The target is a bacterial methylated-DNA--protein-cysteine methyltransferase.

Target sequence: MHHQGIGYYESPVGTLLIESQDDAITTVNFLKDIRRQPIVTPVITQCIEELDEYFYKGRKFFTVEIQLNGTDFQKRVWNELTTIPFGTTTSYEDIALRIGDIKSIRAVGVANGQNPIAIIVPCHRVIGKNGDLVGYGGGMDNKEWLLHHEGSLLKQLSLFD

Starting nanobody, numbered sequentially rather than by an antibody scheme: QVQLVESGGGLVQAGGSLRLSCAASRRLSDLALVAWFRQAPGKEREFVAKIQIRSGITTYGDSVKGRFTISRDNAEYLVYLQMDSLKPEDTAVYYCAALDRYGTYPPTEENYYWGQGTQVTVSS

The predicted pose of the binder on its target:
């Protein structure tokens, strides 16, 4: 472990913990524990800049290097998530179909919730078939915020009028 | 729009070295990455090397690791590909490609800006 990085970004959805190994981002997650000593590396700095641009300056796609560590099934799900464009959503069923295993909808939901790199791997863009916001590692308020930020939740918000 | 112009191609003997240059029409700070690709006759285009402009992180294709080095100049308009220990199998048209830093489009090859290419021929 030669190039571990640790950084923090204050976002509209709370403090994000950002971790890197070997010049790639391995973690973007909602901070739940006491902060560790920062180890700011060039890839951490780039990730923070791109997140800031996502929140405030119109960035829709990330270019920072990422590394997904997990089982083959988890990585199939997470890689499919990266294809969901800004401003759109898809269903857990659609993801299961795309990875070739419609019977795996529950496992897809579990893998989606285990996403180690929030926002950049856009697990918040996966919702229930009827539009239900089903679970999110950063909490439902943060999922709703992100979808509203992206302009994809406007129809869901009208259901509360 | 970004325009990219490659130069430095030519004929070289196996074991020799060559340095390619890619001149960008905009400052490199306006780009997320610059990459080199190559295409030999009858073959599909192959990734060679990439540099992430902000972080300086470089990535290489397996066939060129340890022999090729991608770098950028201090003047912020040029990216280089230093090619050492050249083999006949490195013979190809080499293309410079770039992605802007603004993140408007998916970061896939169809959204890259492409140069016209420069020929590299390695004789035995």
């Amino acid at each position: 472990m030669h190039h571990q990085g640790i950084g923090y970004y204050e976002s509209p959805v709370g403090t994000l913990l950002i971790e890197s190994q070997d010049d790639a981002i391995t973690t973007v997650n909602f901070l739940k524990d006491i902060r560790r000593q920062p180890i700011v590396t060039p890839v951490i700095t780039q990730c923070i800049e791109e997140l800031d641009e996502y929140f405030y300056k119109g960035r829709k796609f990330f270019t920072v290097e990422i590394q997904l560590n997990g089982t083959d099934f988890q990585k199939r799900v997470w890689n499919e998530l990266t294809t969901i464009p800004f401003g759109t959503t898809t269903s857990y069923e659609d993801i299961a179909l795309r990875i070739g295993d419609i019977k795996s909808i529950r496992a897809v939901g579990v893998a989606n919730g285990q996403n180690p790199i929030a926002i950049i791997v856009p697990c918040h863009r996966v919702i229930g078939k009827n539009g239900d916001l089903v679970g999110y590692g950063g909490g439902m308020d943060n999922k709703e915020w992100l979808l509203h930020h992206e302009g994809s939740l406007l129809k869901q918000l009208s259901l509360f009028d | 729009q970004v325009q990219l112009v490659e130069s430095g191609g030519g004929l070289v003997q196996a074991g020799g070295s060559l340095r390619l240059s890619c001149a960008a029409s905009r400052r490199l700070s306006d780009l997320a990455l610059v990459a080199w690709f190559r295409q030999a006759p009858g073959k599909e285009r192959e990734f060679v090397a990439k540099i992430q402009i902000r972080s300086g992180i470089t990535t290489y294709g397996d066939s060129v690791k340890g022999r090729f080095t991608i770098s950028r100049d201090n003047a912020e308009y040029l990216v280089y590909l230093q090619m050492d220990s050249l083999k006949p199998e490195d013979t190809a048209v080499y293309y410079c490609a770039a992605l802007d830093r603004y993140g408007t489009y998916p970061p896939t090859e169809e959204n890259y800006y492409w140069g016209q290419g420069t020929q590299v021929t390695v004789s035995s």

All structures and binding effects described here are computed, not measured.

The first mutant carries Y105R in the binder's CDR3, where the tyrosine only grazes target Phe61. The modelled interaction gets stronger, and this mutant becomes the baseline. Arg105 is just as peripheral, and binder Arg54 stops packing against target Gln46, so the contacts do not explain the gain.

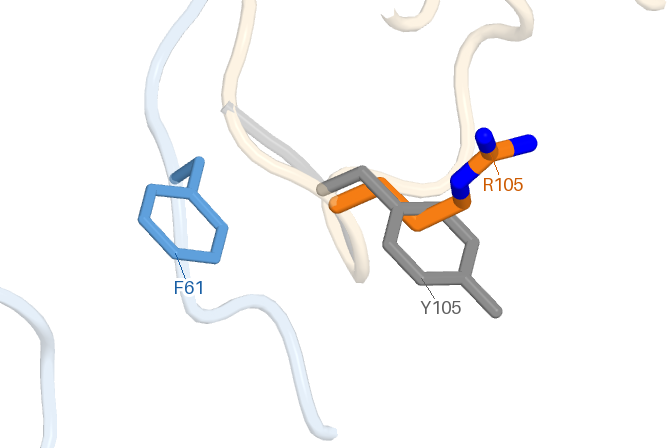
Y105R beside target Phe61, with the old side chain gray, the new one orange and target residues blue. Here and below, any dashes link polar atoms that lie close in one sampled model; the text follows the consensus of the predictions, so the two can differ.

The next mutant combines G103I and T104R in CDR3. Gly103 forms backbone-to-backbone hydrogen bonds with target Lys60 and Phe61, while Thr104 brushes target Gly58 and Phe61. The modelled interaction is far weaker, with no reliable binding pose. A branched side chain may obstruct the backbone pairing, but the two mutations cannot be separated.

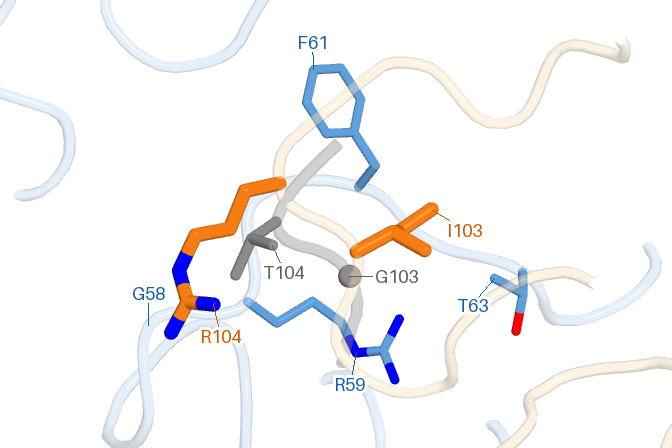
G103I and T104R with target Gly58, Arg59, Phe61 and Thr63.

Y102D replaces a CDR3 tyrosine that hardly reaches target Arg59. The modelled interaction holds about steady, and the baseline stays. Despite its complementary charge, the aspartate forms no salt bridge with that arginine, and binder Arg54 loses its bridge to target Glu53. The ring at binder position 102 seems to contribute little.

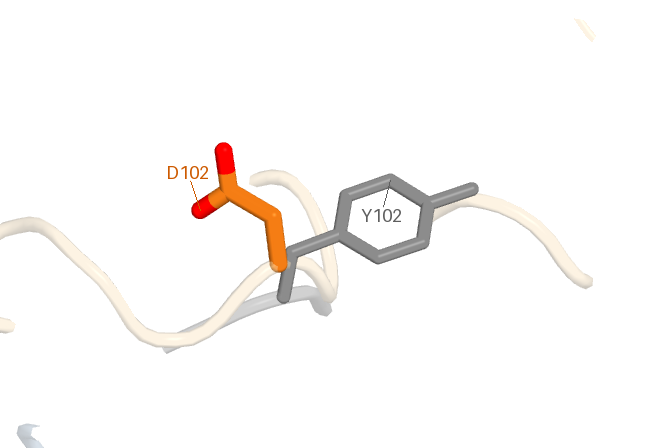
Y102D, with no target residue close enough to be drawn.

G103Y alters only the glycine that pairs with the backbone of target Lys60 and Phe61. The modelled interaction weakens sharply, and the binder cannot be placed with confidence. Glycine has no side chain and can adopt unusual backbone angles; either property may let the loop lie against the target.

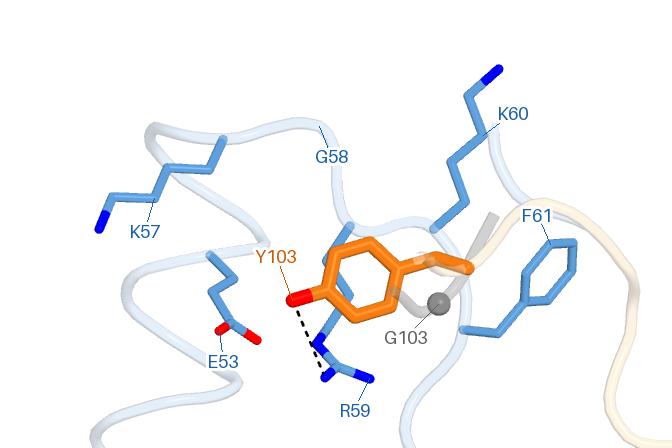
G103Y near target Glu53 and the stretch from Lys57 to Phe61.

K50R and I57V come together in CDR2, where Lys50 forms a salt bridge with target Glu65 and Ile57 rests against target Asp23 and Val43. The modelled interaction strengthens, and both mutations enter the baseline. Arg50 keeps the bridge, Val57 retains only the Asp23 contact, and binder Gln52 now also packs against Glu65. Arginine's broad charged group may suit that carboxylate, though neither mutation can be credited individually.

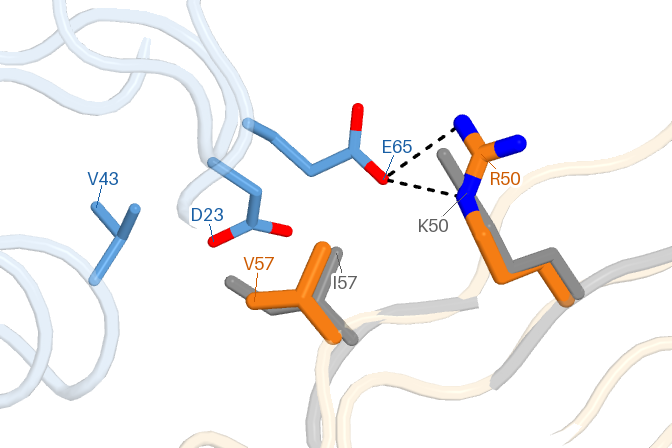
K50R and I57V with target Asp23, Val43 and Glu65.

Q52Y changes a CDR2 glutamine that hydrogen-bonds to target Gln46, Glu65 and the backbone of Thr63, and also packs against Glu65. A much weaker modelled interaction results, without a dependable pose. An amide can donate and accept several hydrogen bonds in a small space, which a bulky phenol probably cannot reproduce here.

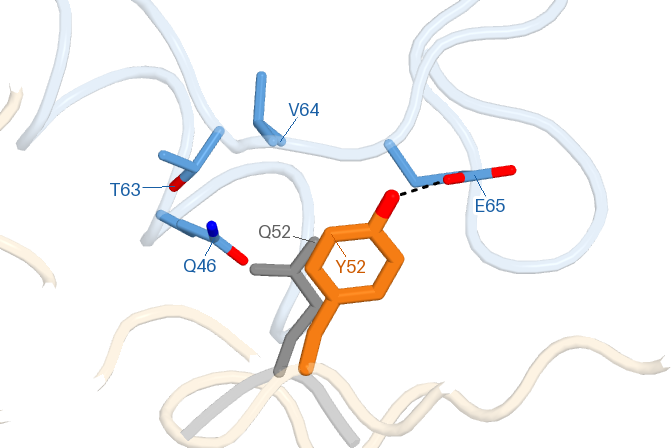
Q52Y among target Gln46, Thr63, Val64 and Glu65.

Another mutant pairs S55N in CDR2 with L99G in CDR3. Ser55 sits against target Pro42 and Gln46, hydrogen-bonding to the latter, while Leu99 has only a glancing contact with target Thr63. The modelled interaction becomes far weaker, and the binder's placement is uncertain. Asparagine may crowd the target helix, or losing leucine may loosen CDR3.

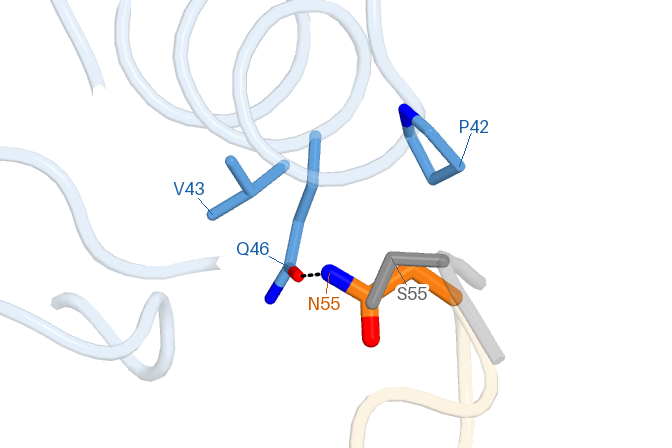
S55N beside target Pro42, Val43 and Gln46.

G103T puts a small branched residue in place of the glycine bonded to target Lys60 and Phe61. The modelled interaction gets weaker. Thr103 packs against Phe61 but loses the backbone bonds. Nearby, binder Tyr102 gains packing and a hydrogen bond with target Glu53. Binder Arg54 loses its bridge to Glu53 and moves away from the like-charged target Arg59, which binder Arg101 approaches instead. The new contacts apparently fail to replace the backbone pairing.

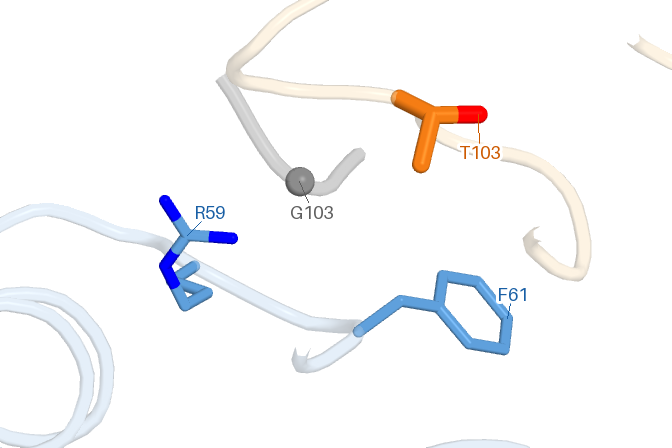
G103T with target Arg59 and Phe61.

In P106I, the residue replaced is a CDR3 proline lying against target Phe61. The modelled interaction drops steeply in strength, and no convincing pose emerges. Isoleucine is also nonpolar, so the proline probably contributes something more, such as a ring that restrains the loop while fitting the aromatic surface.

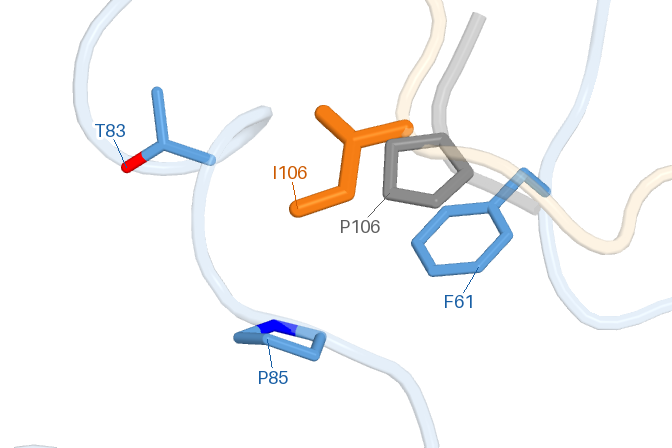
P106I with target Phe61, Thr83 and Pro85.

T59I alters a CDR2 threonine that only skims target Glu65. This time the modelled interaction gets stronger, and the mutation joins the baseline. Ile59 packs against Glu65, plausibly covering the nonpolar stem of the glutamate while binder Arg50 engages its charged tip.

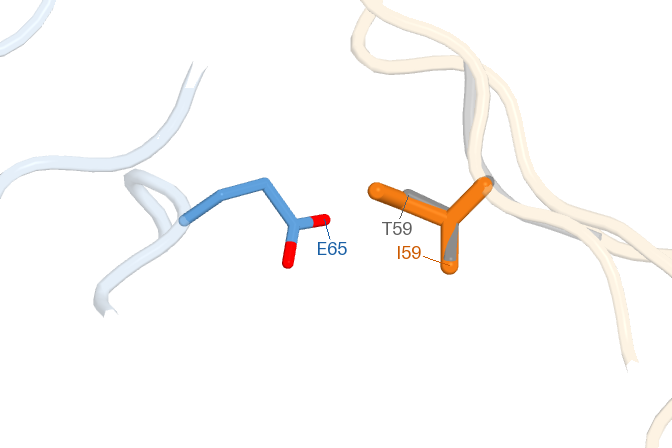
T59I next to target Glu65.

G103W substitutes tryptophan for the glycine paired with target Lys60 and Phe61. The modelled interaction is much weaker. Trp103 packs against target Glu53, Lys57, Gly58 and Arg59 and hydrogen-bonds to the Gly58 backbone, but the original pairing disappears, as does binder Arg101's backbone bond to target Arg59. Broader side-chain contact seems a poor exchange for those bonds.

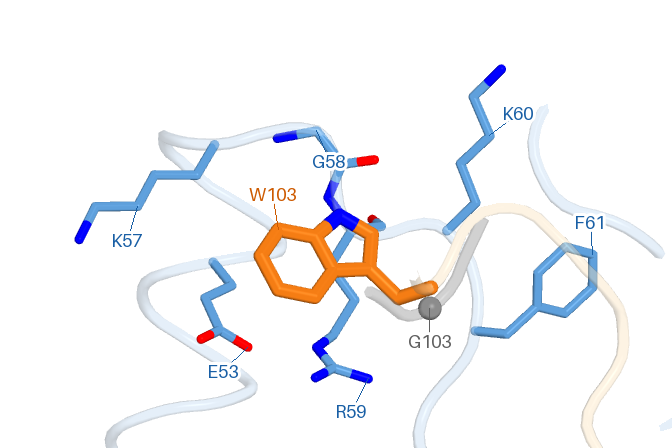
G103W with target Glu53 and the stretch from Lys57 to Phe61.

R101K changes a CDR3 arginine that forms a salt bridge with target Glu53 and a backbone hydrogen bond to target Arg59. The modelled interaction is essentially unchanged, and the baseline keeps arginine. Lys101 preserves the backbone bond without the bridge, suggesting that this bridge is dispensable.

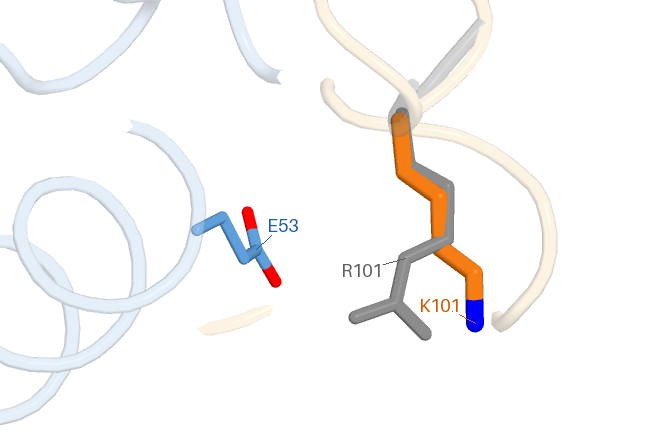
R101K near target Glu53.

R54L in CDR2 is combined with P106L in CDR3. Arg54 forms salt bridges with target Glu49 and Glu53, close to the like-charged target Arg59, and Pro106 rests on target Phe61. The modelled interaction weakens greatly, leaving no trustworthy pose. Leucine offers neither a charge for the glutamates nor proline's rigidity, and either loss could be responsible.

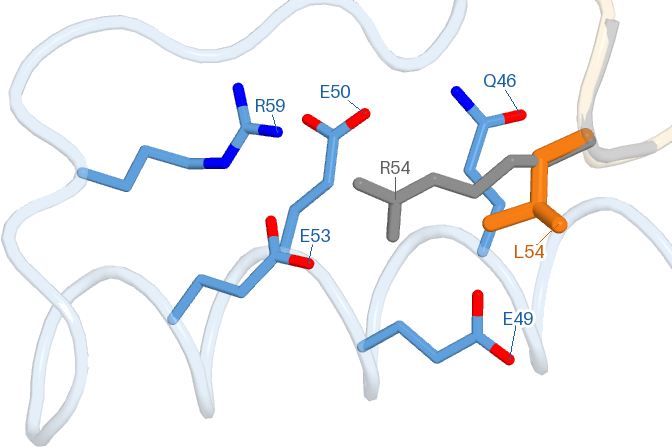
R54L, overlaid on the baseline pose, with target Gln46, Glu49, Glu50, Glu53 and Arg59.

R54N and R105K replace the binder arginine that bridges target Glu49 and Glu53 and the one at the fringe of target Phe61. Again the modelled interaction is far weaker and the pose unresolved. A short, neutral asparagine cannot form those bridges, which makes it the likelier cause, although the lysine may contribute.

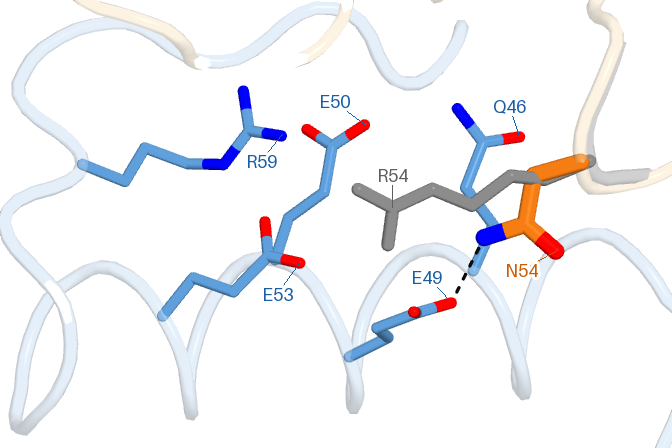
R54N with target Gln46, Glu49, Glu50, Glu53 and Arg59.

G103M places a flexible side chain on the glycine whose backbone meets target Lys60 and Phe61. The result is a far weaker modelled interaction. Met103 packs against target Phe61 and Thr63 without the backbone pairing. Binder Arg101 loses its bond to target Arg59, and binder Arg54 leaves both that residue and target Glu53. Even a pliable side chain appears to displace the loop.

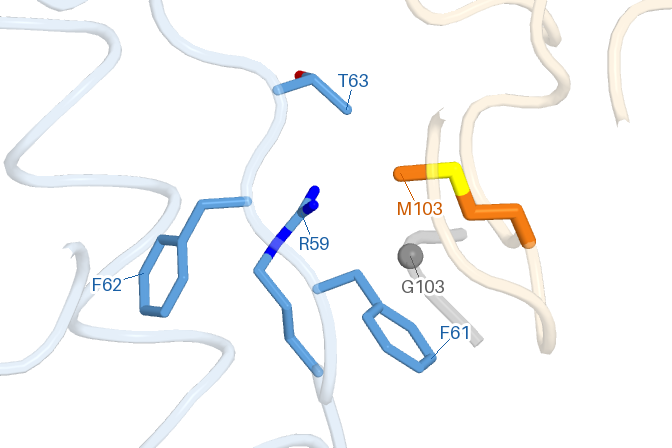
G103M with target Arg59, Phe61, Phe62 and Thr63, the baseline binder overlaid on the mutant's pose.

Y102N and P106V change two CDR3 residues, the tyrosine in marginal contact with target Arg59 and the proline against target Phe61. The modelled interaction gets much weaker, and no pose can be assigned confidently. Since binder position 102 tolerates aspartate, losing the proline is the more probable cause.

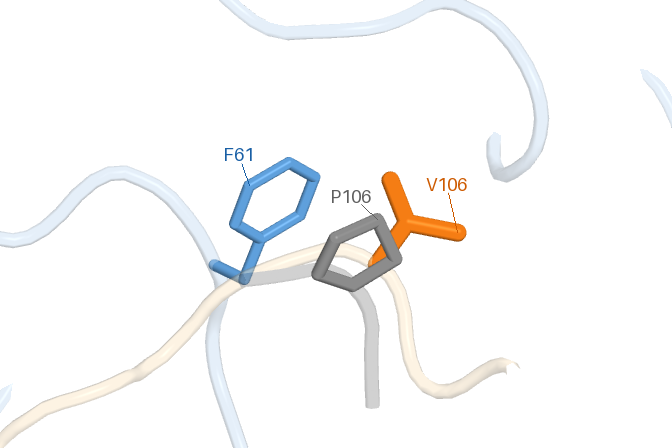
P106V, overlaid on the baseline pose, beside target Phe61.

G103K with P106V replaces both the glycine bonded to target Lys60 and Phe61 and the proline packed against Phe61. The modelled interaction weakens severely, with no credible pose. Other single mutations at each position are damaging, so both probably disturb the fit of CDR3.

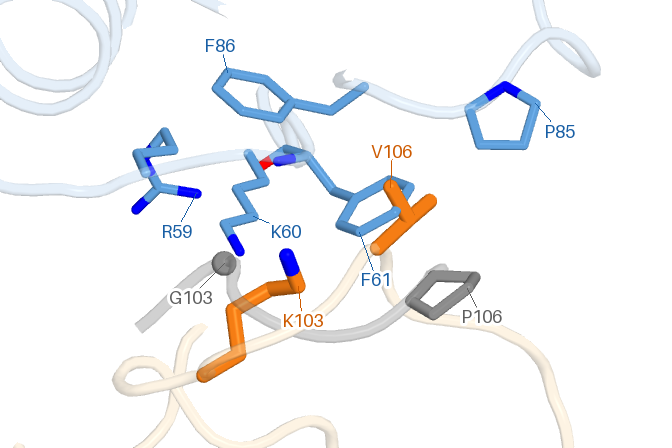
G103K and P106V, overlaid on the baseline pose, with target Arg59, Lys60, Phe61, Pro85 and Phe86.

The best design overall is the baseline carrying K50R, I57V, T59I and Y105R. Its modelled interaction is far stronger than that of the starting nanobody, and its interface is predicted with confidence.

Final sequence: QVQLVESGGGLVQAGGSLRLSCAASRRLSDLALVAWFRQAPGKEREFVARIQIRSGVTIYGDSVKGRFTISRDNAEYLVYLQMDSLKPEDTAVYYCAALDRYGTRPPTEENYYWGQGTQVTVSS

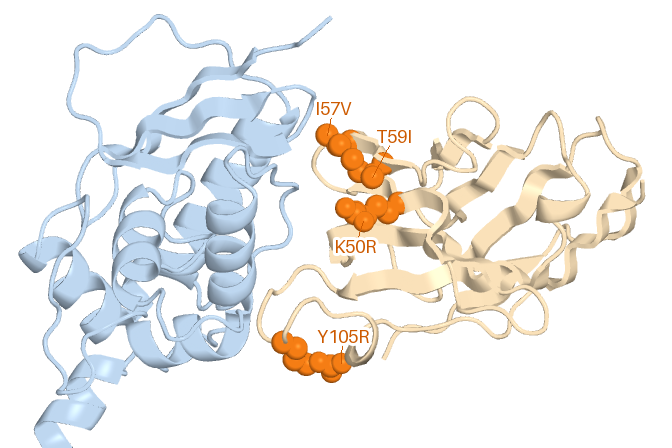
The final complex, with the target pale blue, the binder pale orange and the mutated side chains as orange spheres.

The predictions favor a binder that lays its CDR3 backbone along target Arg59 to Phe61. This calls for glycine at binder position 103, where every replacement tried weakens the modelled interaction, and proline at 106, which packs against target Phe61 together with binder Pro107. Binder positions 101 and 102 are more forgiving, accepting lysine and aspartate respectively. Arginine is preferred to tyrosine at 105, for reasons the contacts do not reveal.

In CDR2, the predictions favor surrounding target Glu65 with a positive charge at binder position 50, a hydrogen-bonding glutamine at 52 and a nonpolar isoleucine at 59. Binder Arg54, facing target Glu49 and Glu53, and the small Ser55, against target Pro42 and Gln46, are best retained, although both were changed only alongside other mutations. The changes to avoid are adding a side chain at binder position 103, trading Pro106 for an aliphatic residue and putting tyrosine in place of Gln52.